# Nanobody variants against a Cytophagales plasmid stabilization protein

The target was a plasmid stabilization protein from Cytophagales.

Target sequence: MQVYITPRAERNFDSIVDDIKQKWGQKTAKEFIQKVDEIFKLLKNYPLMGQVENNDIRGFQLSRQTRILYRIRDNKIIVLSFFDVRQDPKKKLG

Starting nanobody, numbered sequentially along the chain: EVQLVESGGGLVQPGRSLTLSCAASGFTSLYFSAGWYRQAPGKQRELVAAIRFGGTEYADSVKGRFTISRDNAKNSIYLQMNSLRPEDTALYYCARITRYGGTPEPYYWGQGTQVTVSS

In silico complex, binder last:
């Protein structure tokens, strides 16, 4: 099953990577990217591994900070967004 | 470890065409922004073409001659190079890119494939 991303998900990903690089450096940003790549490989093999969140939307906790939202449609995995609590305005952490 | 493996380089005559391929192995890396860079002898590495979901961009020197494309099923990107010129001679690199402030920033590189355009 193929993995596709939306324009929103791509913008979310770029923003998270940029924030990580700015705050914790390029090595940490690369580690995040590698983790996302690992999860996308798992999603290709196990599309149903995410928890059903709403209708046909599934969530997967990438890390303590990052959650991926996706759906399965027409034999495709469509990544809808990345959410990262480090970018959440309601969480006033460091 | 993420590996980006370029192929399709070679020696060609001016005016001919080549297609470069880049496949990701190990962890998946080409679902997001990716692109082709090149480095001619004595010059800095420069962006040739980039692709993201819903869009492409090209260096002015290759517009109308080069086309970047992506095949998600094969986790690959391609560079179709038409009307090749001697000044296109370079080592061509596949790269995975983010966009800090809207500017492409490569963060993974392949080993490169040589393209030589000569009579």
């Amino acid at each position: 099953m193929q993995v596709y991303i939306t324009p929103r998900a791509e913008r979310n990903f770029d923003s998270i990577v940029d924030d990580i690089k700015q705050k914790w450096g390029q090595k940490t940003a690369k580690e995040f990217i590698q983790k996302v790549d690992e999860i996308f490989k798992l999603l290709k093999n196990y599309p149903l591994m995410g928890q059903v969140e709403n209708n046909d939307i599934r969530g997967f906790q990438l890390s303590r900070q990052t959650r991926i939202l996706y759906r399965i449609r027409d034999n495709k995995i469509i990544v809808l967004s990345f959410f990262d609590v480090r970018q959440d305005p309601k969480k006033k952490l460091g | 470890e993420v590996q980006l493996v370029e192929s399709g380089g070679g020696l060609v005559q001016p005016g001919r065409s080549l297609t470069l391929s880049c496949a990701a192995s190990g962890f998946t890396s080409l679902y997001f922004s990716a692109g082709w860079y090149r480095q001619a002898p004595g010059k800095q590495r420069e962006l040739v073409a980039a692709i993201r979901f819903g869009g492409t961009e090209y260096a002015d020197s290759v517009k109308g001659r080069f086309t970047i494309s992506r095949d998600n099923a094969k986790n690959s990107i391609y560079l179709q190079m038409n009307s090749l010129r001697p000044e296109d001679t370079a080592l061509y690199y596949c790269a995975r890119i983010t966009r800090y402030g809207g500017t492409p920033e490569p963060y993974y590189w392949g080993q490169g494939t040589q393209v030589t355009v000569s009579s």

All structures and binding effects described here were computed, and none was measured experimentally.

## Step 1: Ser33Phe

Binder Ser33, in CDR1, hydrogen-bonded to target Glu10. Its mutation to phenylalanine was predicted to destabilize binding, so the starting design remained the current lead. The variant gave no reliable pose, but a phenyl ring cannot replace a hydroxyl's hydrogen bond and may have crowded the site.

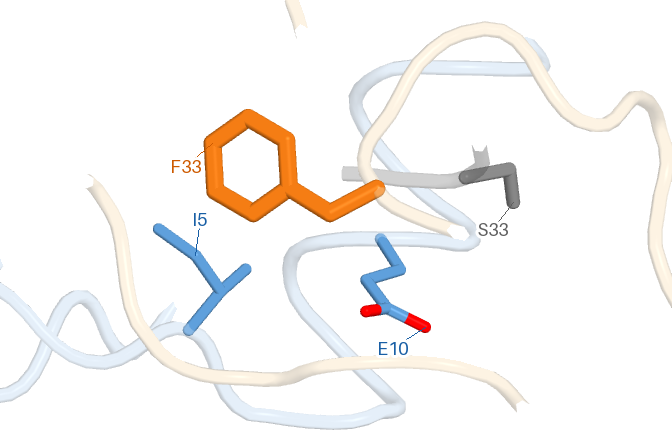
Ser33Phe near target Ile5 and Glu10, with the old side chain gray, the new one orange and target residues blue. Only one of the repeated predictions is pictured each time, with dashes for its possible hydrogen bonds; only those that persist from model to model count as bonds in the text.

## Step 2: Arg99His

Binder Arg99, in CDR3, only grazed target Asp14 and Asp18. Relative to the current lead, Arg99His made a far poorer predicted binder and was dropped. Its placement was uncertain. Arginine's positive charge may have attracted these aspartates without close contact, which a mostly neutral histidine would do poorly.

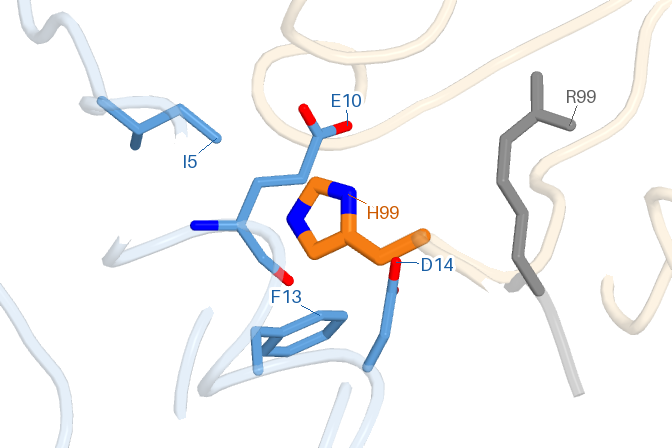
Arg99His, overlaid on the earlier pose, with target Ile5, Glu10, Phe13 and Asp14.

## Step 3: Phe53Leu

Binder Phe53, in CDR2, lay against target Ile5, Thr6 and Pro7 and made a backbone hydrogen bond to Glu10. With Phe53Leu, binding was expected to be poorer, and the mutation was rejected. No dependable structure emerged, although leucine's branched tip may have fitted this surface badly.

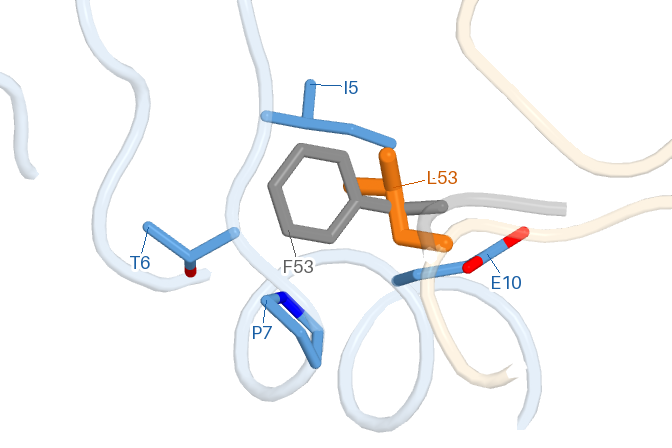
Phe53Leu beside target Ile5, Thr6, Pro7 and Glu10.

## Step 4: Phe32Tyr

Binder Phe32, in CDR1, sat among target Ile5, Phe13, Val36, Phe40 and Phe82. Against the current lead, Phe32Tyr lost on predicted affinity and was discarded. The complex could not be modelled with confidence. Burying a hydroxyl in this hydrophobic pocket probably carried a desolvation cost.

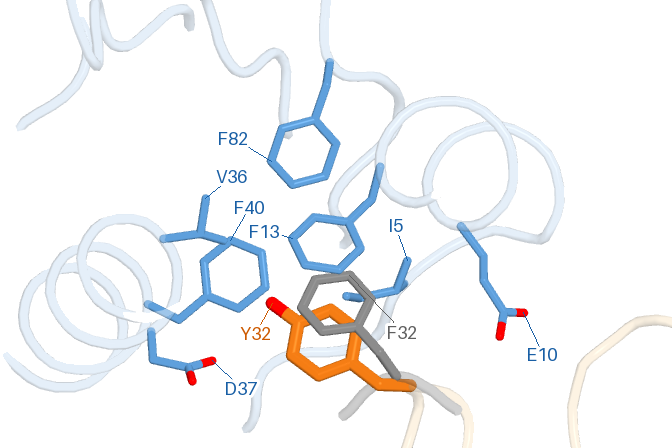
Phe32Tyr among target Ile5, Phe13, Val36, Phe40 and Phe82.

## Step 5: Ser29Ile

Binder Ser29, in CDR1, made marginal contact with target Asp37. For Ser29Ile, binding was expected to be weaker than the current lead's, so serine stayed. There was no trustworthy pose, but a larger, nonpolar group may have been a poor neighbour for the carboxylate.

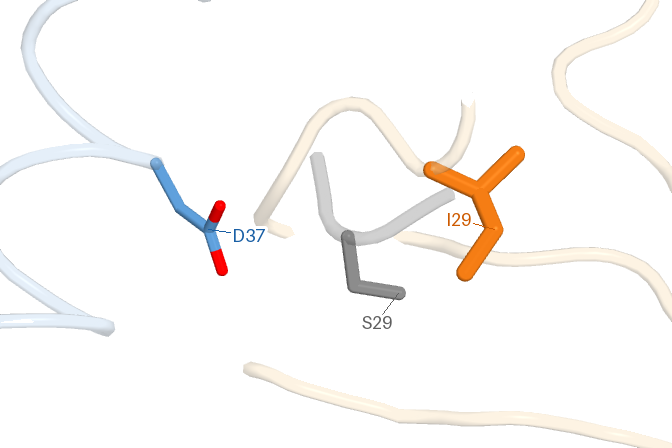
Ser29Ile, overlaid on the earlier pose, with target Asp37.

## Step 6: Phe53Met

Methionine replaced binder Phe53, whose ring covered target Ile5, Thr6 and Pro7. The variant was predicted to be on par with the current lead and was not adopted.

Met53 contacted target Ile5, Pro7 and Glu10 and kept the backbone hydrogen bond, suggesting that its flexible chain adapted to the surface. Binder Arg99 gained a backbone hydrogen bond to target Asp14, while binder Tyr108 lost contact with target Gln34.

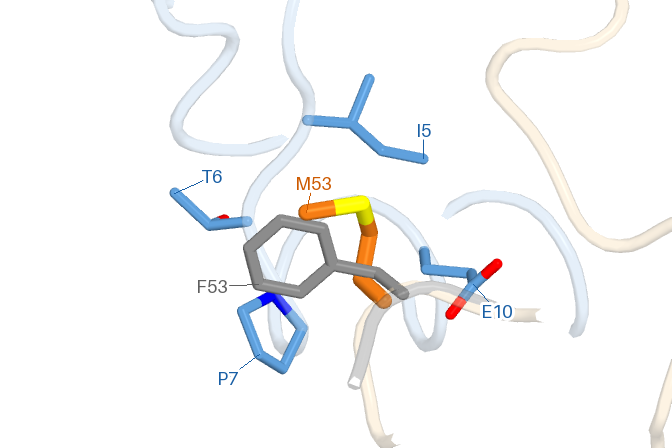
Phe53Met beside target Ile5, Thr6, Pro7 and Glu10.

## Step 7: Phe53Val

Binder Phe53, still resting on target Ile5, Thr6 and Pro7, was mutated to valine. The change was computed to stabilize binding, and the variant became the current lead.

Val53 preserved those contacts and the backbone hydrogen bond, and also packed against target Glu10. Binder Ser29 gained a hydrogen bond to target Asp37, and binder Tyr31 and Thr98 reached target Ile5 and Asp14, respectively. Binder Arg52 stopped packing against target Glu10, and binder Tyr108 parted from target Gln34. Given the leucine and methionine results, valine's compact shape probably mattered more than hydrophobicity alone.

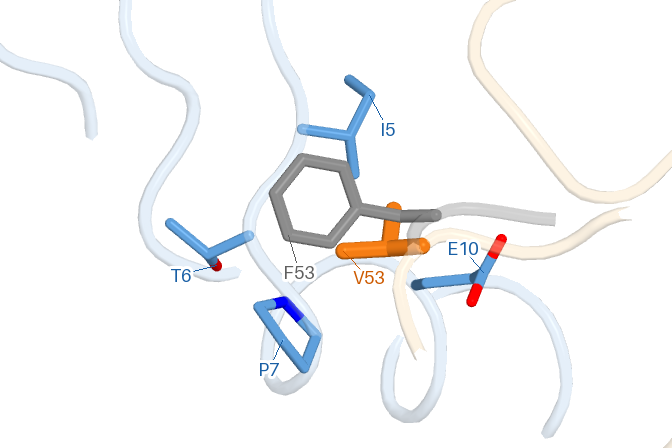
Phe53Val beside target Ile5, Thr6, Pro7 and Glu10.

## Step 8: Tyr31Gly

Binder Tyr31, in CDR1, covered target Val3, Ile5 and Phe40 and hydrogen-bonded to Lys44. Relative to the current lead, Tyr31Gly gave a poorer predicted binder and was dropped. Gly31 merely brushed target Ile5 and Glu10. At target Asp37, binder Phe27 gained contact but binder Ser29 lost its hydrogen bond. Removing the ring probably left hydrophobic surface uncovered.

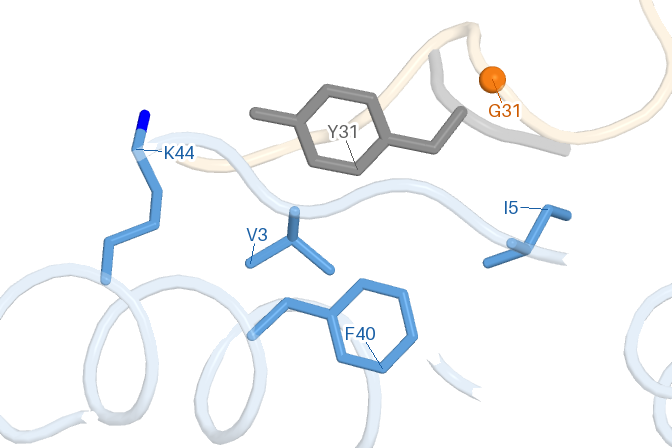
Tyr31Gly with target Val3, Ile5, Phe40 and Lys44.

## Step 9: Tyr100Phe

Binder Tyr100, in CDR3, rested against target Ser15 and Asp18. With Tyr100Phe, binding was expected to be comparable, and the current lead was retained. Phe100 kept only the Asp18 contact, suggesting that the hydroxyl contributed little.

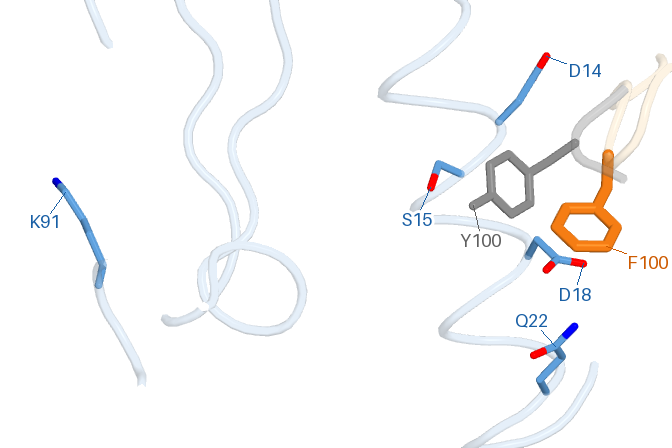
Tyr100Phe near target Asp14, Ser15, Asp18 and Gln22.

## Step 10: Arg96Tyr

Binder Arg96, in CDR3, formed a salt bridge with target Asp37. Against the current lead, Arg96Tyr won on predicted affinity and was carried forward.

Tyr96 packed against target Ile33. Binder Phe27 shifted from target Glu38 and Lys41 to Ile33 and Asp37, and a backbone hydrogen bond between binder Thr28 and target Asp37 replaced the bond from binder Ser29. Covering the hydrophobic Ile33, together with this CDR1 adjustment, apparently outweighed the lost salt bridge.

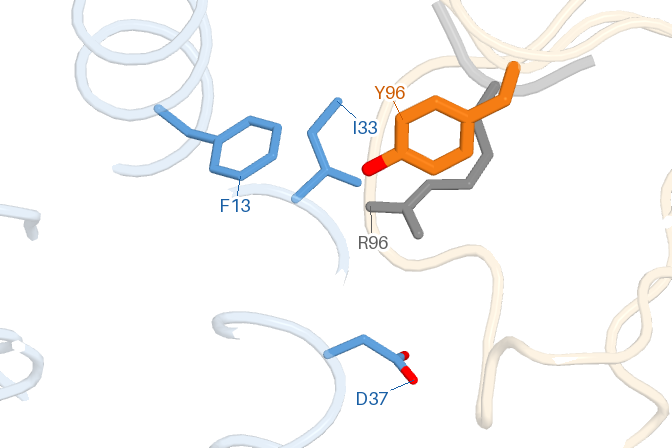
Arg96Tyr with target Phe13, Ile33 and Asp37.

## Step 11: Tyr108Asp

In the current lead, binder Tyr108 of CDR3 lay along target Lys30 and hydrogen-bonded to Gln34. For Tyr108Asp, binding was expected to be much weaker, so tyrosine stayed. The variant could not be placed reliably. Despite the nearby lysine, a short acidic side chain probably could not replace the ring's packing and reach.

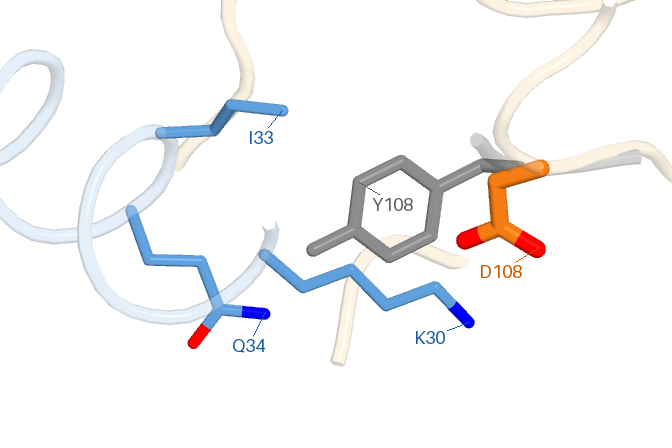
Tyr108Asp, overlaid on the earlier pose, with target Lys30, Ile33 and Gln34.

## Step 12: Ser33Asn

Asparagine replaced binder Ser33, a hydrogen-bond partner of target Glu10. Predicted binding was level with the current lead, which stood. Asn33 bonded to target Asp14 instead, while binder Tyr31 and Phe32 lost contact with target Ile5 and Val36, respectively. A small polar residue seemed able to use either acidic partner.

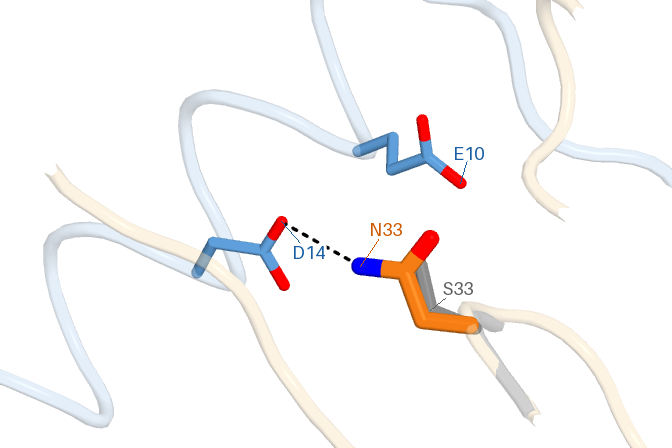
Ser33Asn with target Glu10 and Asp14.

## Step 13: Phe32Val

Binder Phe32 contacted target Ile5, Glu10, Phe13, Val36, Phe40 and Phe82. Its mutation to valine was predicted to be neutral for binding and was not kept.

Val32 touched only target Ile5. Binder Tyr31 lost target Ile5 and Phe40, while binder Ser29 gained a backbone hydrogen bond to target Asp37. These contacts did not explain why so much lost packing was tolerated.

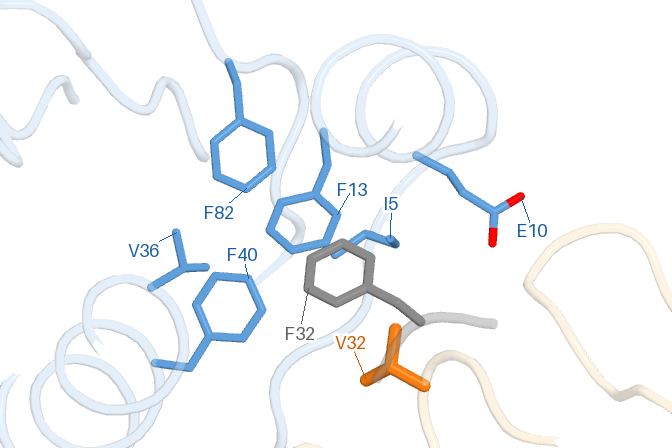
Phe32Val among target Ile5, Phe13, Val36, Phe40 and Phe82.

## Step 14: Tyr100Lys

Binder Tyr100 now lay against target Asp14, Ser15 and Asp18. Relative to the current lead, Tyr100Lys made an equivalent predicted binder and was not adopted. Lys100 contacted target Asp18 without forming a salt bridge. Binder Arg99 gained packing against target Asp14, and binder Pro106 lost its backbone hydrogen bond to target Gln26. Extra positive charge here appeared to offer no net benefit.

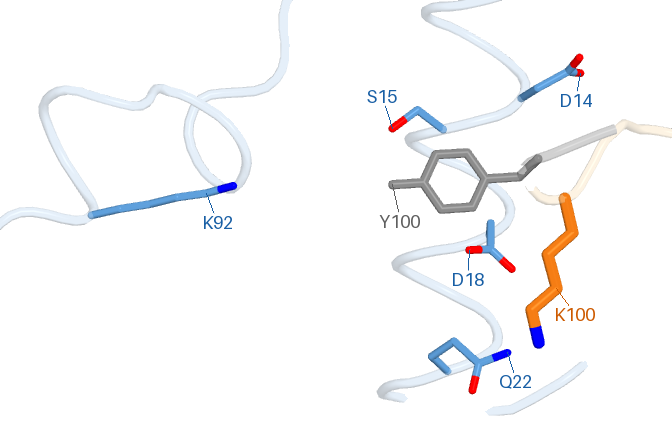
Tyr100Lys near target Asp14, Ser15, Asp18 and Gln22.

## Step 15: Pro106Leu

Binder Pro106, in CDR3, made a backbone hydrogen bond to target Gln26. With Pro106Leu, binding was expected to be far poorer, and the mutation was rejected.

Leu106 gave up that bond and leaned on target Lys30. Binder Tyr108 lost its hydrogen bond to target Gln34, and binder Phe32 lost target Glu10 and Phe82. Proline may have held CDR3 in a shape that supported the wider interface.

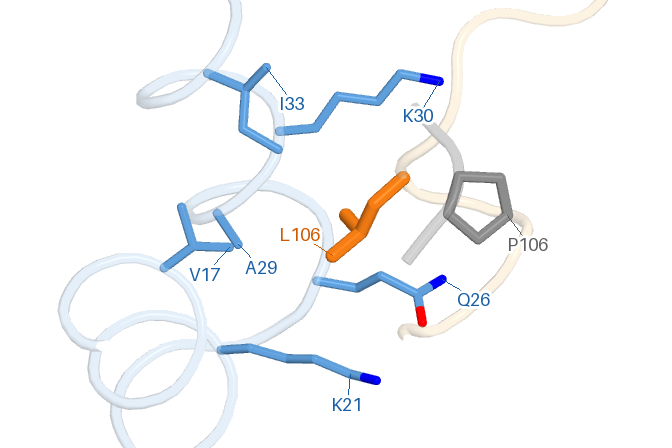
Pro106Leu, with the old binder overlaid on the new pose, near target Gln26, Ala29, Lys30 and Ile33.

## Step 16: Tyr96Asp

Binder Tyr96 covered target Ile33. Against the current lead, Tyr96Asp lost heavily on predicted affinity and was discarded. Its binding geometry was unresolved. Aspartate probably removed useful packing while placing a negative charge beside hydrophobic surface and near target Asp37.

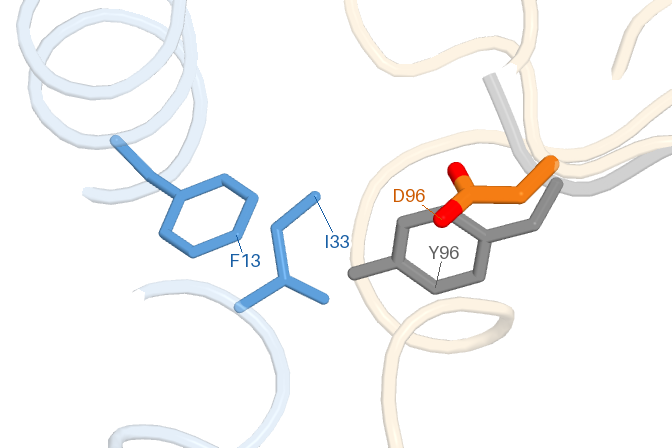
Tyr96Asp, overlaid on the earlier pose, with target Phe13 and Ile33.

## Step 17: Pro104Tyr

Binder Pro104, in CDR3, had no persistent contact with the target. For Pro104Tyr, binding was expected to be stronger, and the variant became the current lead. Tyr104 made no lasting contact either, so the interface did not explain the gain. An indirect effect on loop conformation was one possibility.

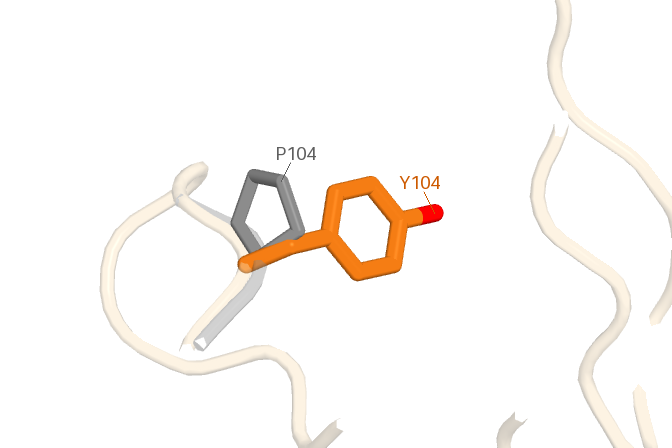
Pro104Tyr, with no target residue close enough to be drawn.

## Step 18: Tyr96His

Histidine replaced binder Tyr96, which rested on target Ile33. The variant was predicted to bind more loosely than the current lead and was dropped.

His96 touched target Phe13 and Ile33. Binder Gly26 gained a backbone hydrogen bond to target Lys41, while binder Phe32 lost target Glu10. Despite the added contacts, the smaller, more polar ring probably suited this hydrophobic patch less well.

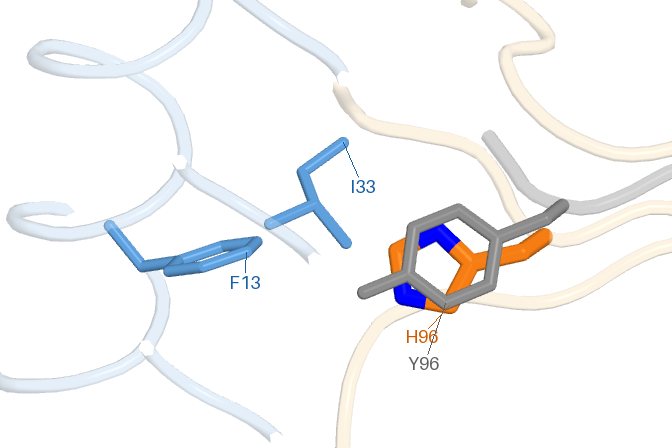
Tyr96His with target Phe13 and Ile33.

## Final design: Phe53Val, Arg96Tyr and Pro104Tyr

The best design carried these three mutations. It was predicted to bind far better than the starting nanobody, and its interface was modelled with confidence.

Final sequence: EVQLVESGGGLVQPGRSLTLSCAASGFTSLYFSAGWYRQAPGKQRELVAAIRVGGTEYADSVKGRFTISRDNAKNSIYLQMNSLRPEDTALYYCAYITRYGGTYEPYYWGQGTQVTVSS

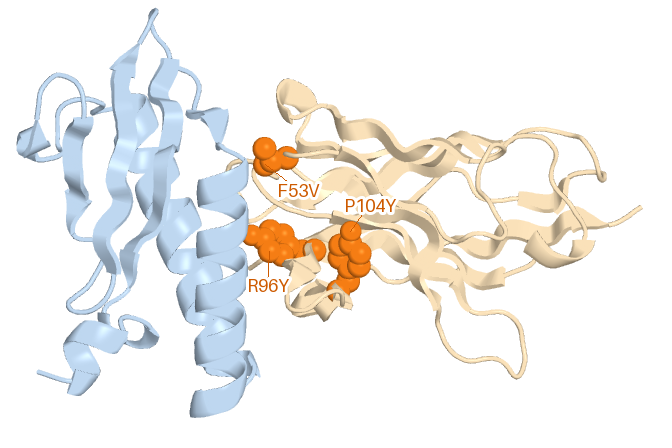
The final complex, with the target pale blue, the binder pale orange and the side chains changed by Phe53Val, Arg96Tyr and Pro104Tyr as orange spheres.

## What the predictions favored

The predictions favored nonpolar cover over the target's hydrophobic surface. Binder Tyr31 and Phe32 covered the patch around target Ile5 and Phe40, although valine also served at position 32. Compact valine did best at binder position 53, beside target Ile5 and Pro7. Tyrosine did best at binder position 96, joining binder Phe27, Tyr107 and Tyr108 around target Ile33.

Along the acidic helix bearing target Glu10, Asp14 and Asp18, the models favored a small hydrogen-bonding residue at binder position 33 and arginine at 99, while position 100 was tolerant. Binder Arg52 formed salt bridges with target Glu10 and Asp14, as did binder Glu105 with target Lys21, but neither position was varied. In CDR3, proline was preferred at 106 and tyrosine at 104, possibly for loop shape.

The binder changes predicted to be most damaging were aspartate at 96 or 108, histidine at 99 and leucine at 106. The predictions also argued against bulky nonpolar residues at 29 or 33, glycine at 31, tyrosine at 32, leucine at 53 and histidine at 96.